# Single-residue changes in a nanobody directed at a bacterial N-acetyltransferase

Target, a bacterial N-acetyltransferase: MIAPDLTPPAPITVGLELSNFDSGEFSLNEWLKRRAFKNHAAGASRCFVVCAGTEVIGYYSLSAGAVSHEAAPKAMRRNMPDPLPVLLLGRLAVDKRHHNRGIGQAILRDAMLRAVNVSGDAGVFALLVHALSDPAKQFYLSRGFVESPLQPMTLIMTLETVRSILAEPD

Starting nanobody (numbered sequentially, not by an antibody scheme): EVKLVESGGGLVQPGGSLRLSCAASGFDFIYYNFGWYRQTPGKQRDLVADITFLLSKNYGDSVKGRFTISRDNTKNTVYLQMNSLKPEDTAVYYCAAKDYGGPEYEYWGQGTQVTVSS

Backbone model:
């Protein structure tokens, strides 16, 4: 049996299969199942999914936000408004059955491309993420994020750095 | 089970101070924004203050400059420091939590009574 081709990240829609999704983090599983579509439809948070057929096997959420100066690295806040306008990569998860296939990296790249796209039409200084575990934190740190000074599990990457990373060949 | 438990309410004279606490459990605290609301009998709940997980803060006009909201992510606790209390601050104070990307508050505490009277 050949595994179905995965779809590229696309907005969440009705009729997708969510019930078997298991990232290894209970809160990320439950948010997808109980909140993601509702928040997406309400415009509070945009959710993008990667599917095998109609089964969701990866997702991320993206929303507008602001970070206070006290939560931002000092270099990032110099001569910038308080609070700093950001895009929050609120959640990113991949089903355990599909780990080690580069899907997490591909999803993060899609989020980075969308963030740059938004920044062309709106004031956005940085992309932020929360890591729920030390392995998740290391994943983000290795990909250009840095720690917030007051919240070590909150990670920040300036759009300047995002653009630099996206300009590099993979 | 999700719980929000308020404490620190009580009777205080005008001009006095109180500090309310809201202890949260049963969810990933770091993903949530919190608010303090207050309600007097026969009225809707009014926003007193809110705080995002990124420490952006907002205050109701009647409390700005007198109240300070804060959070401690290591103790899963939200605080409301109330200074220069007035009789019109008398109310039941509720802690509320919502997912940072959610449209509405989904969790509410049972409330703590604050009474400002001579």
């Amino acid at each position: 049996m050949i595994a179905p081709d995965l779809t590229p990240p696309a907005p969440i829609t009705v009729g997708l299969e969510l019930s078997n999704f298991d990232s290894g983090e209970f809160s990320l599983n439950e948010w997808l199942k109980r909140r993601a579509f509702k928040n997406h439809a309400a415009g509070a948070s945009r959710c993008f999914v990667v599917c095998a057929g109609t089964e969701v096997i990866g997702y991320y959420s993206l929303s507008a936000g602001a970070v206070s100066h006290e939560a931002a690295p000092k270099a990032m806040r110099r001569n910038m408004p308080d609070p700093l306008p950001v895009l929050l990569l609120g959640r990113l998860a991949v089903d355990k059955r599909h780990h080690n296939r580069g899907i997490g990296q591909a999803i993060l790249r899609d989020a980075m491309l969308r963030a740059v796209n938004v920044s062309g039409d709106a004031g956005v200084f940085a992309l932020l993420v929360h890591a729920l575990s030390d392995p998740a934190k290391q994943f983000y740190l290795s990909r250009g994020f840095v720690e917030s000074p007051l919240q070590p599990m909150t990670l920040i990457m300036t759009l300047e750095t995002v653009r630099s990373i996206l300009a590099e060949p993979d | 089970e999700v719980k929000l438990v308020e404490s620190g309410g009580g009777l205080v004279q005008p001009g006095g101070s109180l500090r309310l606490s809201c202890a949260a459990s049963g969810f990933d605290f770091i993903y949530y924004n919190f608010g303090w609301y207050r309600q007097t009998p026969g009225k809707q709940r009014d926003l007193v203050a809110d705080i995002t997980f990124l420490l952006s803060k907002n205050y109701g006009d009647s409390v700005k400059g007198r109240f300070t909201i804060s959070r401690d992510n290591t103790k899963n606790t939200v605080y409301l420091q109330m200074n220069s209390l007035k009789p019109e601050d008398t109310a039941v104070y509720y802690c509320a939590a919502k997912d940072y990307g959610g449209p509405e508050y989904e969790y509410w505490g049972q409330g703590t009574q604050v009474t400002v009277s001579s």

None of these nanobodies was made or assayed; all structures and binding effects were computed predictions.

## D99Y

D99Y, in CDR3, reduced predicted binding relative to the starting nanobody, which remained the working design. Binder Asp99 had formed a salt bridge with target Arg91, which a neutral tyrosine could not reproduce. The mutant could not be placed reliably on the target, so its contacts were unknown.

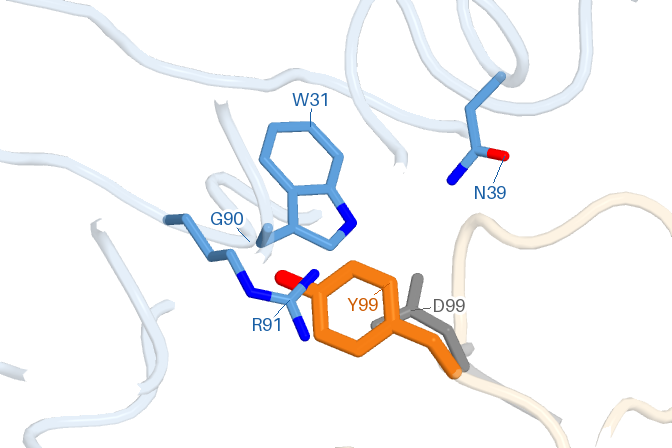
D99Y overlaid on the earlier design's pose, with the old side chain in gray, the new one in orange, and target Trp31, Asn39, Gly90 and Arg91 in blue. Dashes in these pictures mark polar contacts in a single prediction; the text counts only contacts that most of the models share.

## Y100S

Y100S left predicted binding essentially unchanged and was not kept. Binder Tyr100 had rested against target Leu88 and Gly90, with hydrogen bonds to Ser61 and the Gly90 backbone. Serine only grazed Leu88, suggesting that the ring's contacts contributed little overall.

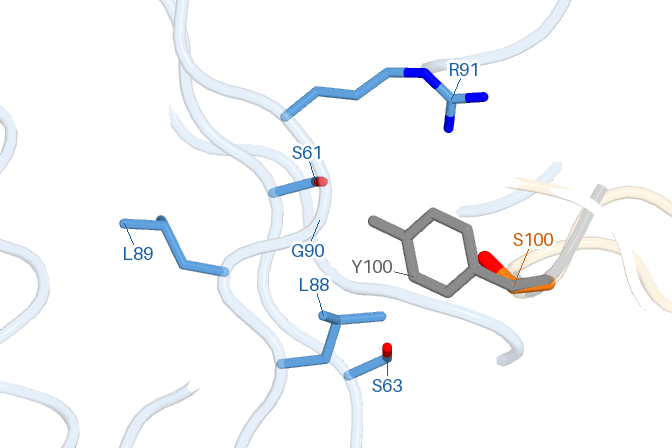
Y100S beside target Ser61, Leu88 and Gly90.

## E106W

With E106W, predicted affinity fell, and the glutamate was retained. Glu106 of CDR3 had paired with Arg35 on a target helix. The mutant had no dependable modelled position, but loss of that charge pair was a plausible cause.

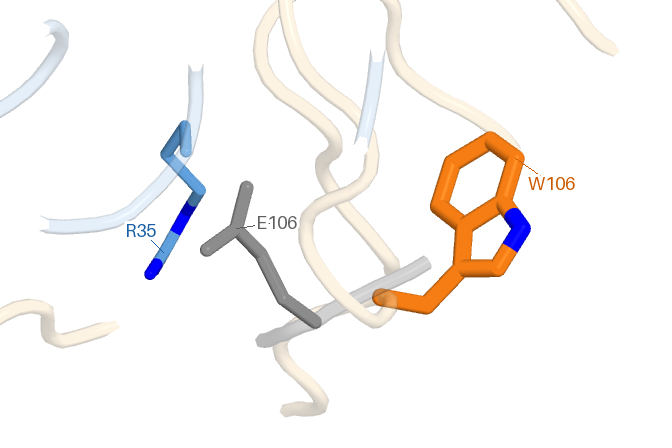
E106W overlaid on the earlier design's pose, with target Arg35.

## D99S

D99S lowered predicted affinity and was set aside. The salt bridge to target Arg91 was again removed, and the binding geometry was uncertain. Because small serine shared this outcome with tyrosine, bulk alone seemed an unlikely explanation.

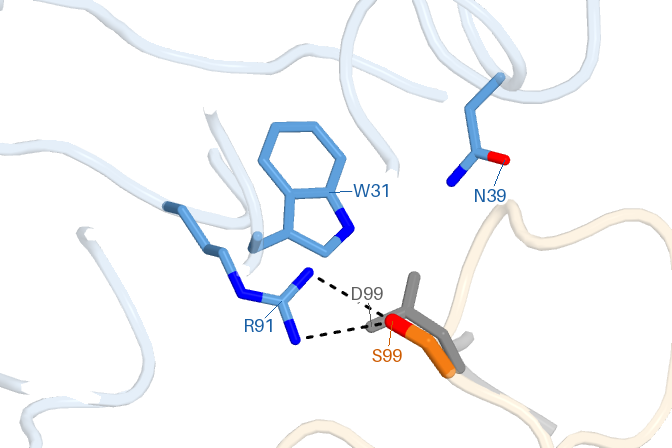
D99S with target Trp31, Asn39 and Arg91.

## F53H

F53H, in CDR2, greatly improved predicted binding and entered the working design. Binder Phe53 had lain against target Leu88 and His130. Histidine kept the Leu88 contact and a backbone hydrogen bond to target Gln151 while adding a hydrogen bond to His130, which probably suited a polar partner better. Elsewhere, binder Leu55 gained contact with Gln151, and binder Tyr100 lost its hydrogen bond to target Ser61.

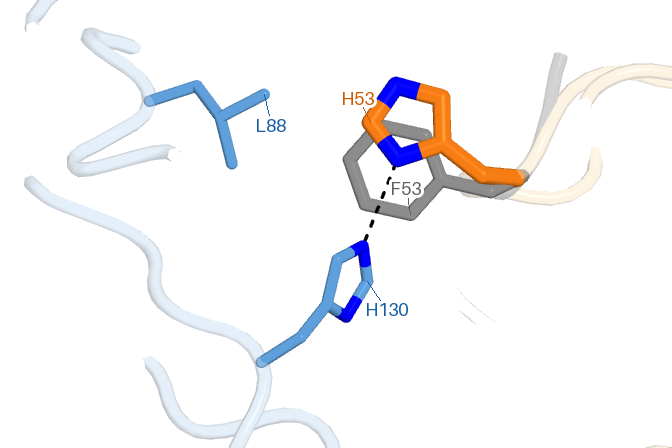
F53H with target Leu88 and His130.

## G102E

G102E raised predicted affinity and was carried forward alongside F53H. Gly102 of CDR3 had made no persistent contact with the target. Glutamate lay along target Arg35 and formed salt bridges with both Arg35 and Lys38. The gain probably came from placing a long polar side chain against this basic helical surface.

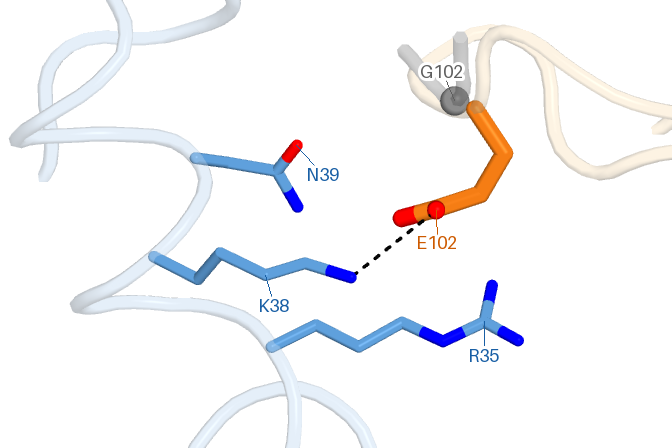
G102E with target Arg35, Lys38 and Asn39.

## Y31D

For Y31D, in CDR1, predicted binding was reduced, so tyrosine stayed. Binder Tyr31 had nestled among target Leu28, Arg91, His130 and Leu132, whereas aspartate made only a salt bridge to Arg91. Binder Asp99 also gained a salt bridge to target Arg35, and binder Tyr100 a hydrogen bond to Arg91. These polar additions apparently could not replace the ring's broad packing.

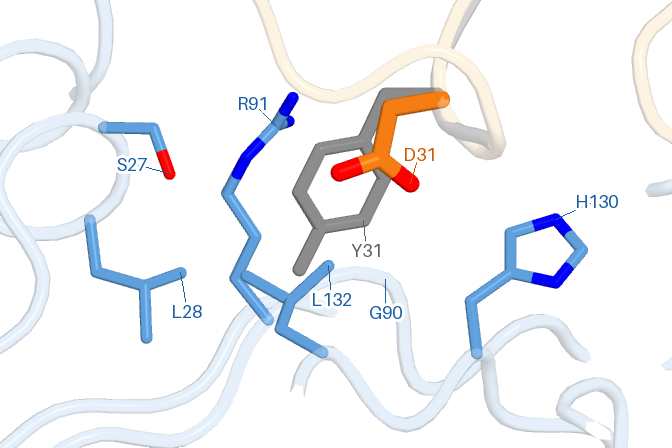
Y31D among target Leu28, Arg91, His130 and Leu132.

## D99W

D99W caused a large fall in predicted affinity and was discarded. The charge pairing with target Arg91 was removed, and no trustworthy arrangement of the complex emerged. The bulky indole may have compounded the loss of charge, although no contacts were available to confirm this.

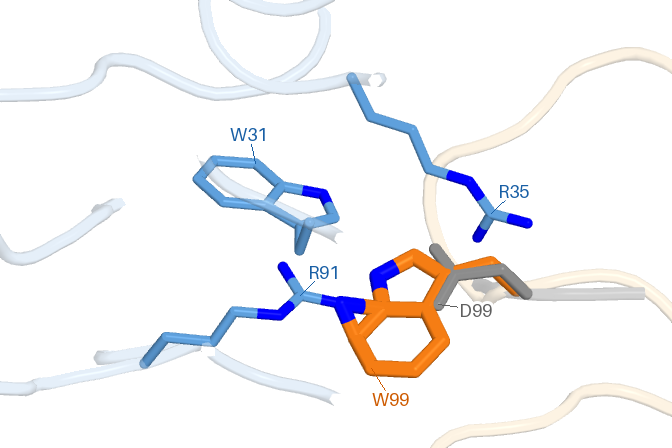
D99W with target Trp31, Arg35 and Arg91.

## L54N

L54N reduced predicted binding and was not adopted. Leu54 of CDR2 had sat against target Ala66, Val67 and Leu128. Asparagine preserved the Val67 and Leu128 contacts and the backbone hydrogen bonding to target Ser68, and added hydrogen bonds to target His130 and the Ala66 backbone. Burying an amide in this nonpolar patch probably cost more than those bonds returned.

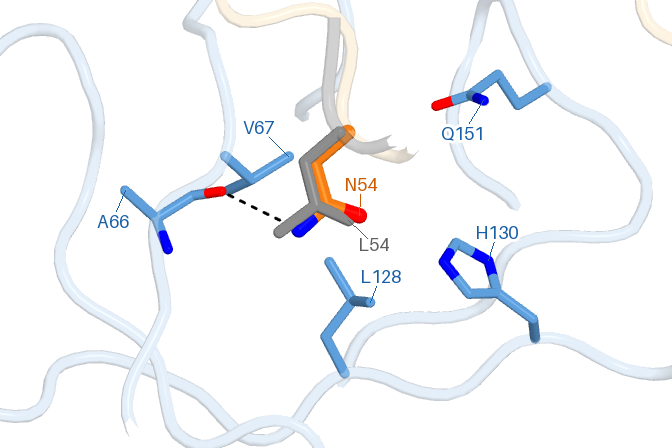
L54N with target Ala66, Val67, Leu128 and His130.

## E102Q

After E102Q, predicted affinity was about the same, and the working design kept Glu102. Glutamine gave up the salt bridges to target Arg35 and Lys38, but still lay along Arg35 and hydrogen-bonded to target Asn39. Charge therefore appeared dispensable here when packing and a polar contact remained.

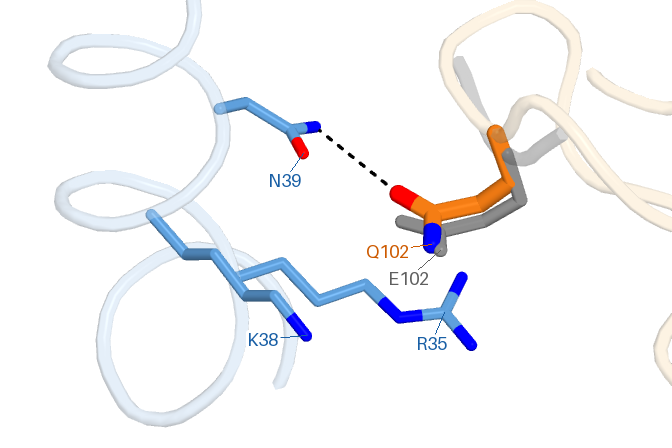
E102Q with target Arg35, Lys38 and Asn39.

## Y100D

Y100D made no appreciable difference to predicted binding and was not retained. In the working design, Tyr100 by then leaned only on target Leu88, which aspartate scarcely reached. Together with the serine mutant, this suggested a tolerant position.

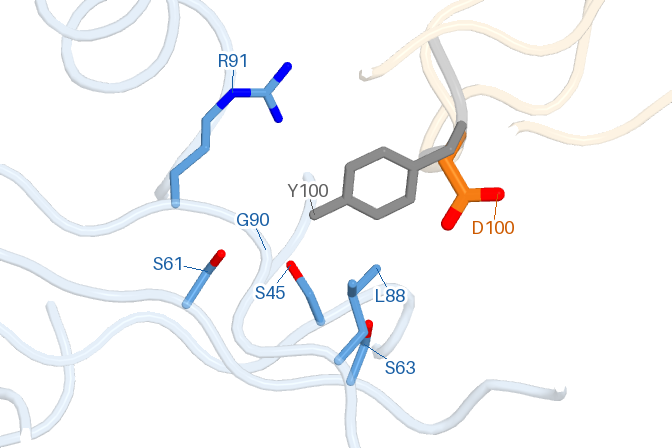
Y100D with target Ser61, Leu88, Gly90 and Arg91.

## D99T

The D99T mutant had lower predicted affinity, and aspartate was kept. Threonine touched target Arg35 and replaced the salt bridge to target Arg91 with a hydrogen bond. Binder Tyr100 gained contacts with target Gly90 and Arg91, including a hydrogen bond to the Gly90 backbone, without offsetting the loss. Tyrosine, serine, tryptophan and threonine all lacked a negative charge, the likeliest common cause of their outcomes.

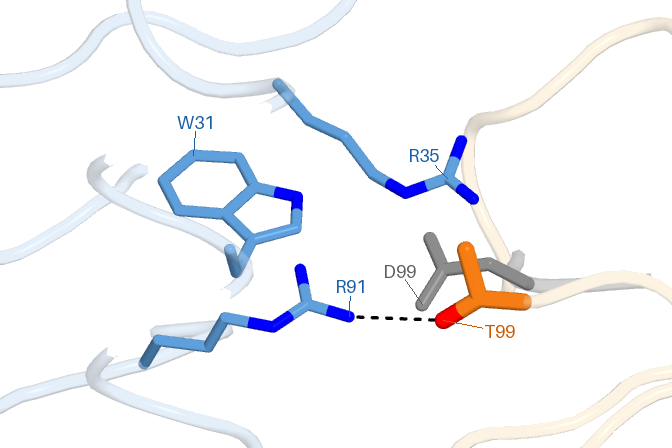
D99T with target Trp31, Arg35 and Arg91.

## S56V

With S56V, predicted affinity rose, and the change joined F53H+G102E in the working design. Ser56 of CDR2 had only brushed target Ala66, Ser68 and Pro83. Valine settled against target Val67, Ser68 and Pro83, and binder Leu55 gained a backbone hydrogen bond to Ser68. The branched nonpolar side chain probably fitted this largely hydrophobic surface more fully.

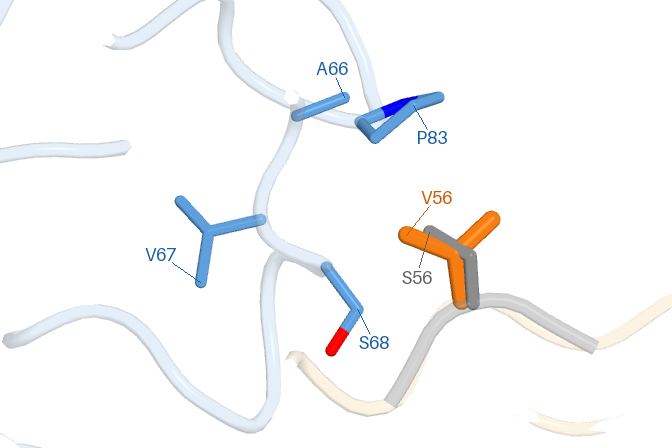
S56V with target Ala66, Val67, Ser68 and Pro83.

## L55T

L55T left predicted affinity roughly level, and leucine stayed. Binder Leu55 had contacted target Glu70, Ala71, Leu150 and Gln151, with its backbone bonded to Ser68. Threonine touched Leu150 and hydrogen-bonded to Ser68. Either that bond compensated for the lost packing, or the packing had mattered little.

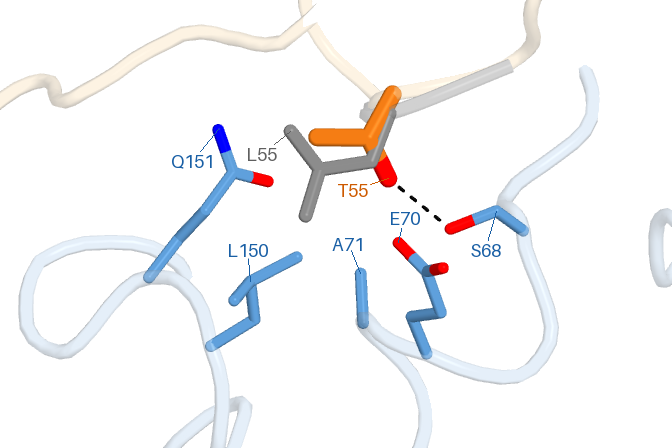
L55T with target Ser68, Glu70, Ala71, Leu150 and Gln151.

## D28E

For D28E, in CDR1, predicted binding was effectively unchanged, and the change was dropped. Binder Asp28 had hydrogen-bonded to target Ser27 and touched Leu132. Glutamate touched both, but lost the hydrogen bond and approached the like charge of target Glu25. The contacts did not explain why this carried no clear penalty.

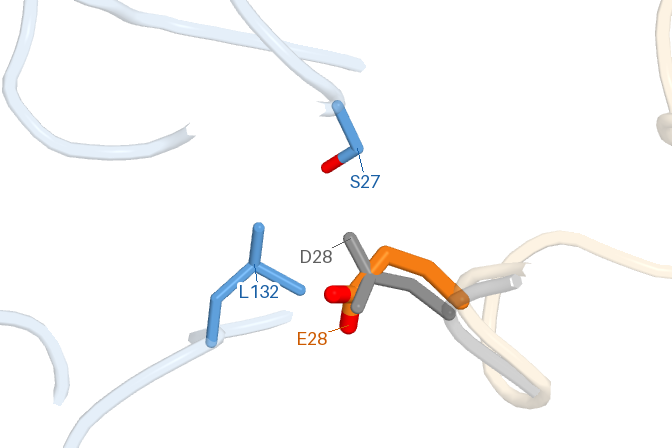
D28E with target Ser27 and Leu132.

## H53T

H53T gave about the same predicted binding, and histidine was retained. Threonine kept the hydrogen bond to target His130 and the backbone bond to target Gln151. Contact with target Leu88 was lost, as was the bond from the backbone of binder Ile30 to His130. This suggested that position 53 depended more on hydrogen bonding to His130 than on having a ring.

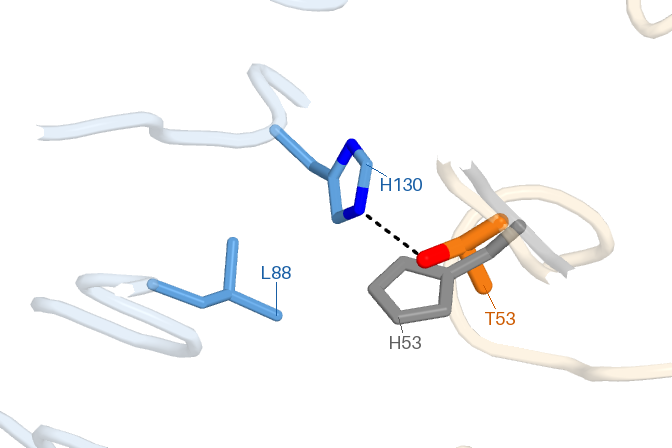
H53T with target Leu88 and His130.

## F53H+S56V+G102E

The best design overall carried F53H+S56V+G102E. Its predicted binding was greatly improved over the starting nanobody, and its interface was modelled with confidence.

Final sequence: EVKLVESGGGLVQPGGSLRLSCAASGFDFIYYNFGWYRQTPGKQRDLVADITHLLVKNYGDSVKGRFTISRDNTKNTVYLQMNSLKPEDTAVYYCAAKDYGEPEYEYWGQGTQVTVSS

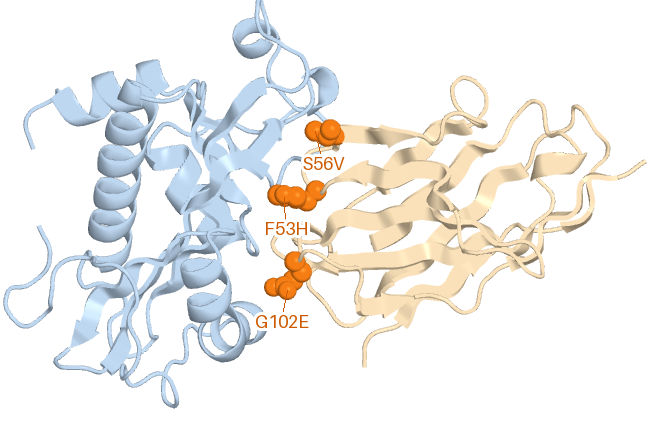
The whole final complex, with the target in pale blue, the binder in pale orange and the side chains of F53H+S56V+G102E as orange spheres.

## What the predictions favored

In CDR3, the predictions favored acidic residues at 99 and 106, facing target Arg91 and Arg35 respectively, although the evidence at 106 rested on one bulky replacement. At binder position 102 they favored a long polar side chain along Arg35, with glutamate and glutamine serving similarly.

In CDR2, they favored a hydrogen-bonding partner for target His130 at 53, either histidine or threonine, and nonpolar residues at 54 and 56 against the patch around target Val67. In CDR1, the broadly packed ring of Tyr31 was preferred to aspartate. Binder positions 28, 55 and 100 tolerated the changes tried. Binder Ile30 contacted target His130 and Met153, and binder Lys57 paired with target Glu70 in the final model, but neither was varied.

The predictions disfavored removing the charge at binder position 99, especially with tryptophan, placing tryptophan at 106, and trading the packing at 31 or 54 for short polar side chains, even when these made new hydrogen bonds or salt bridges.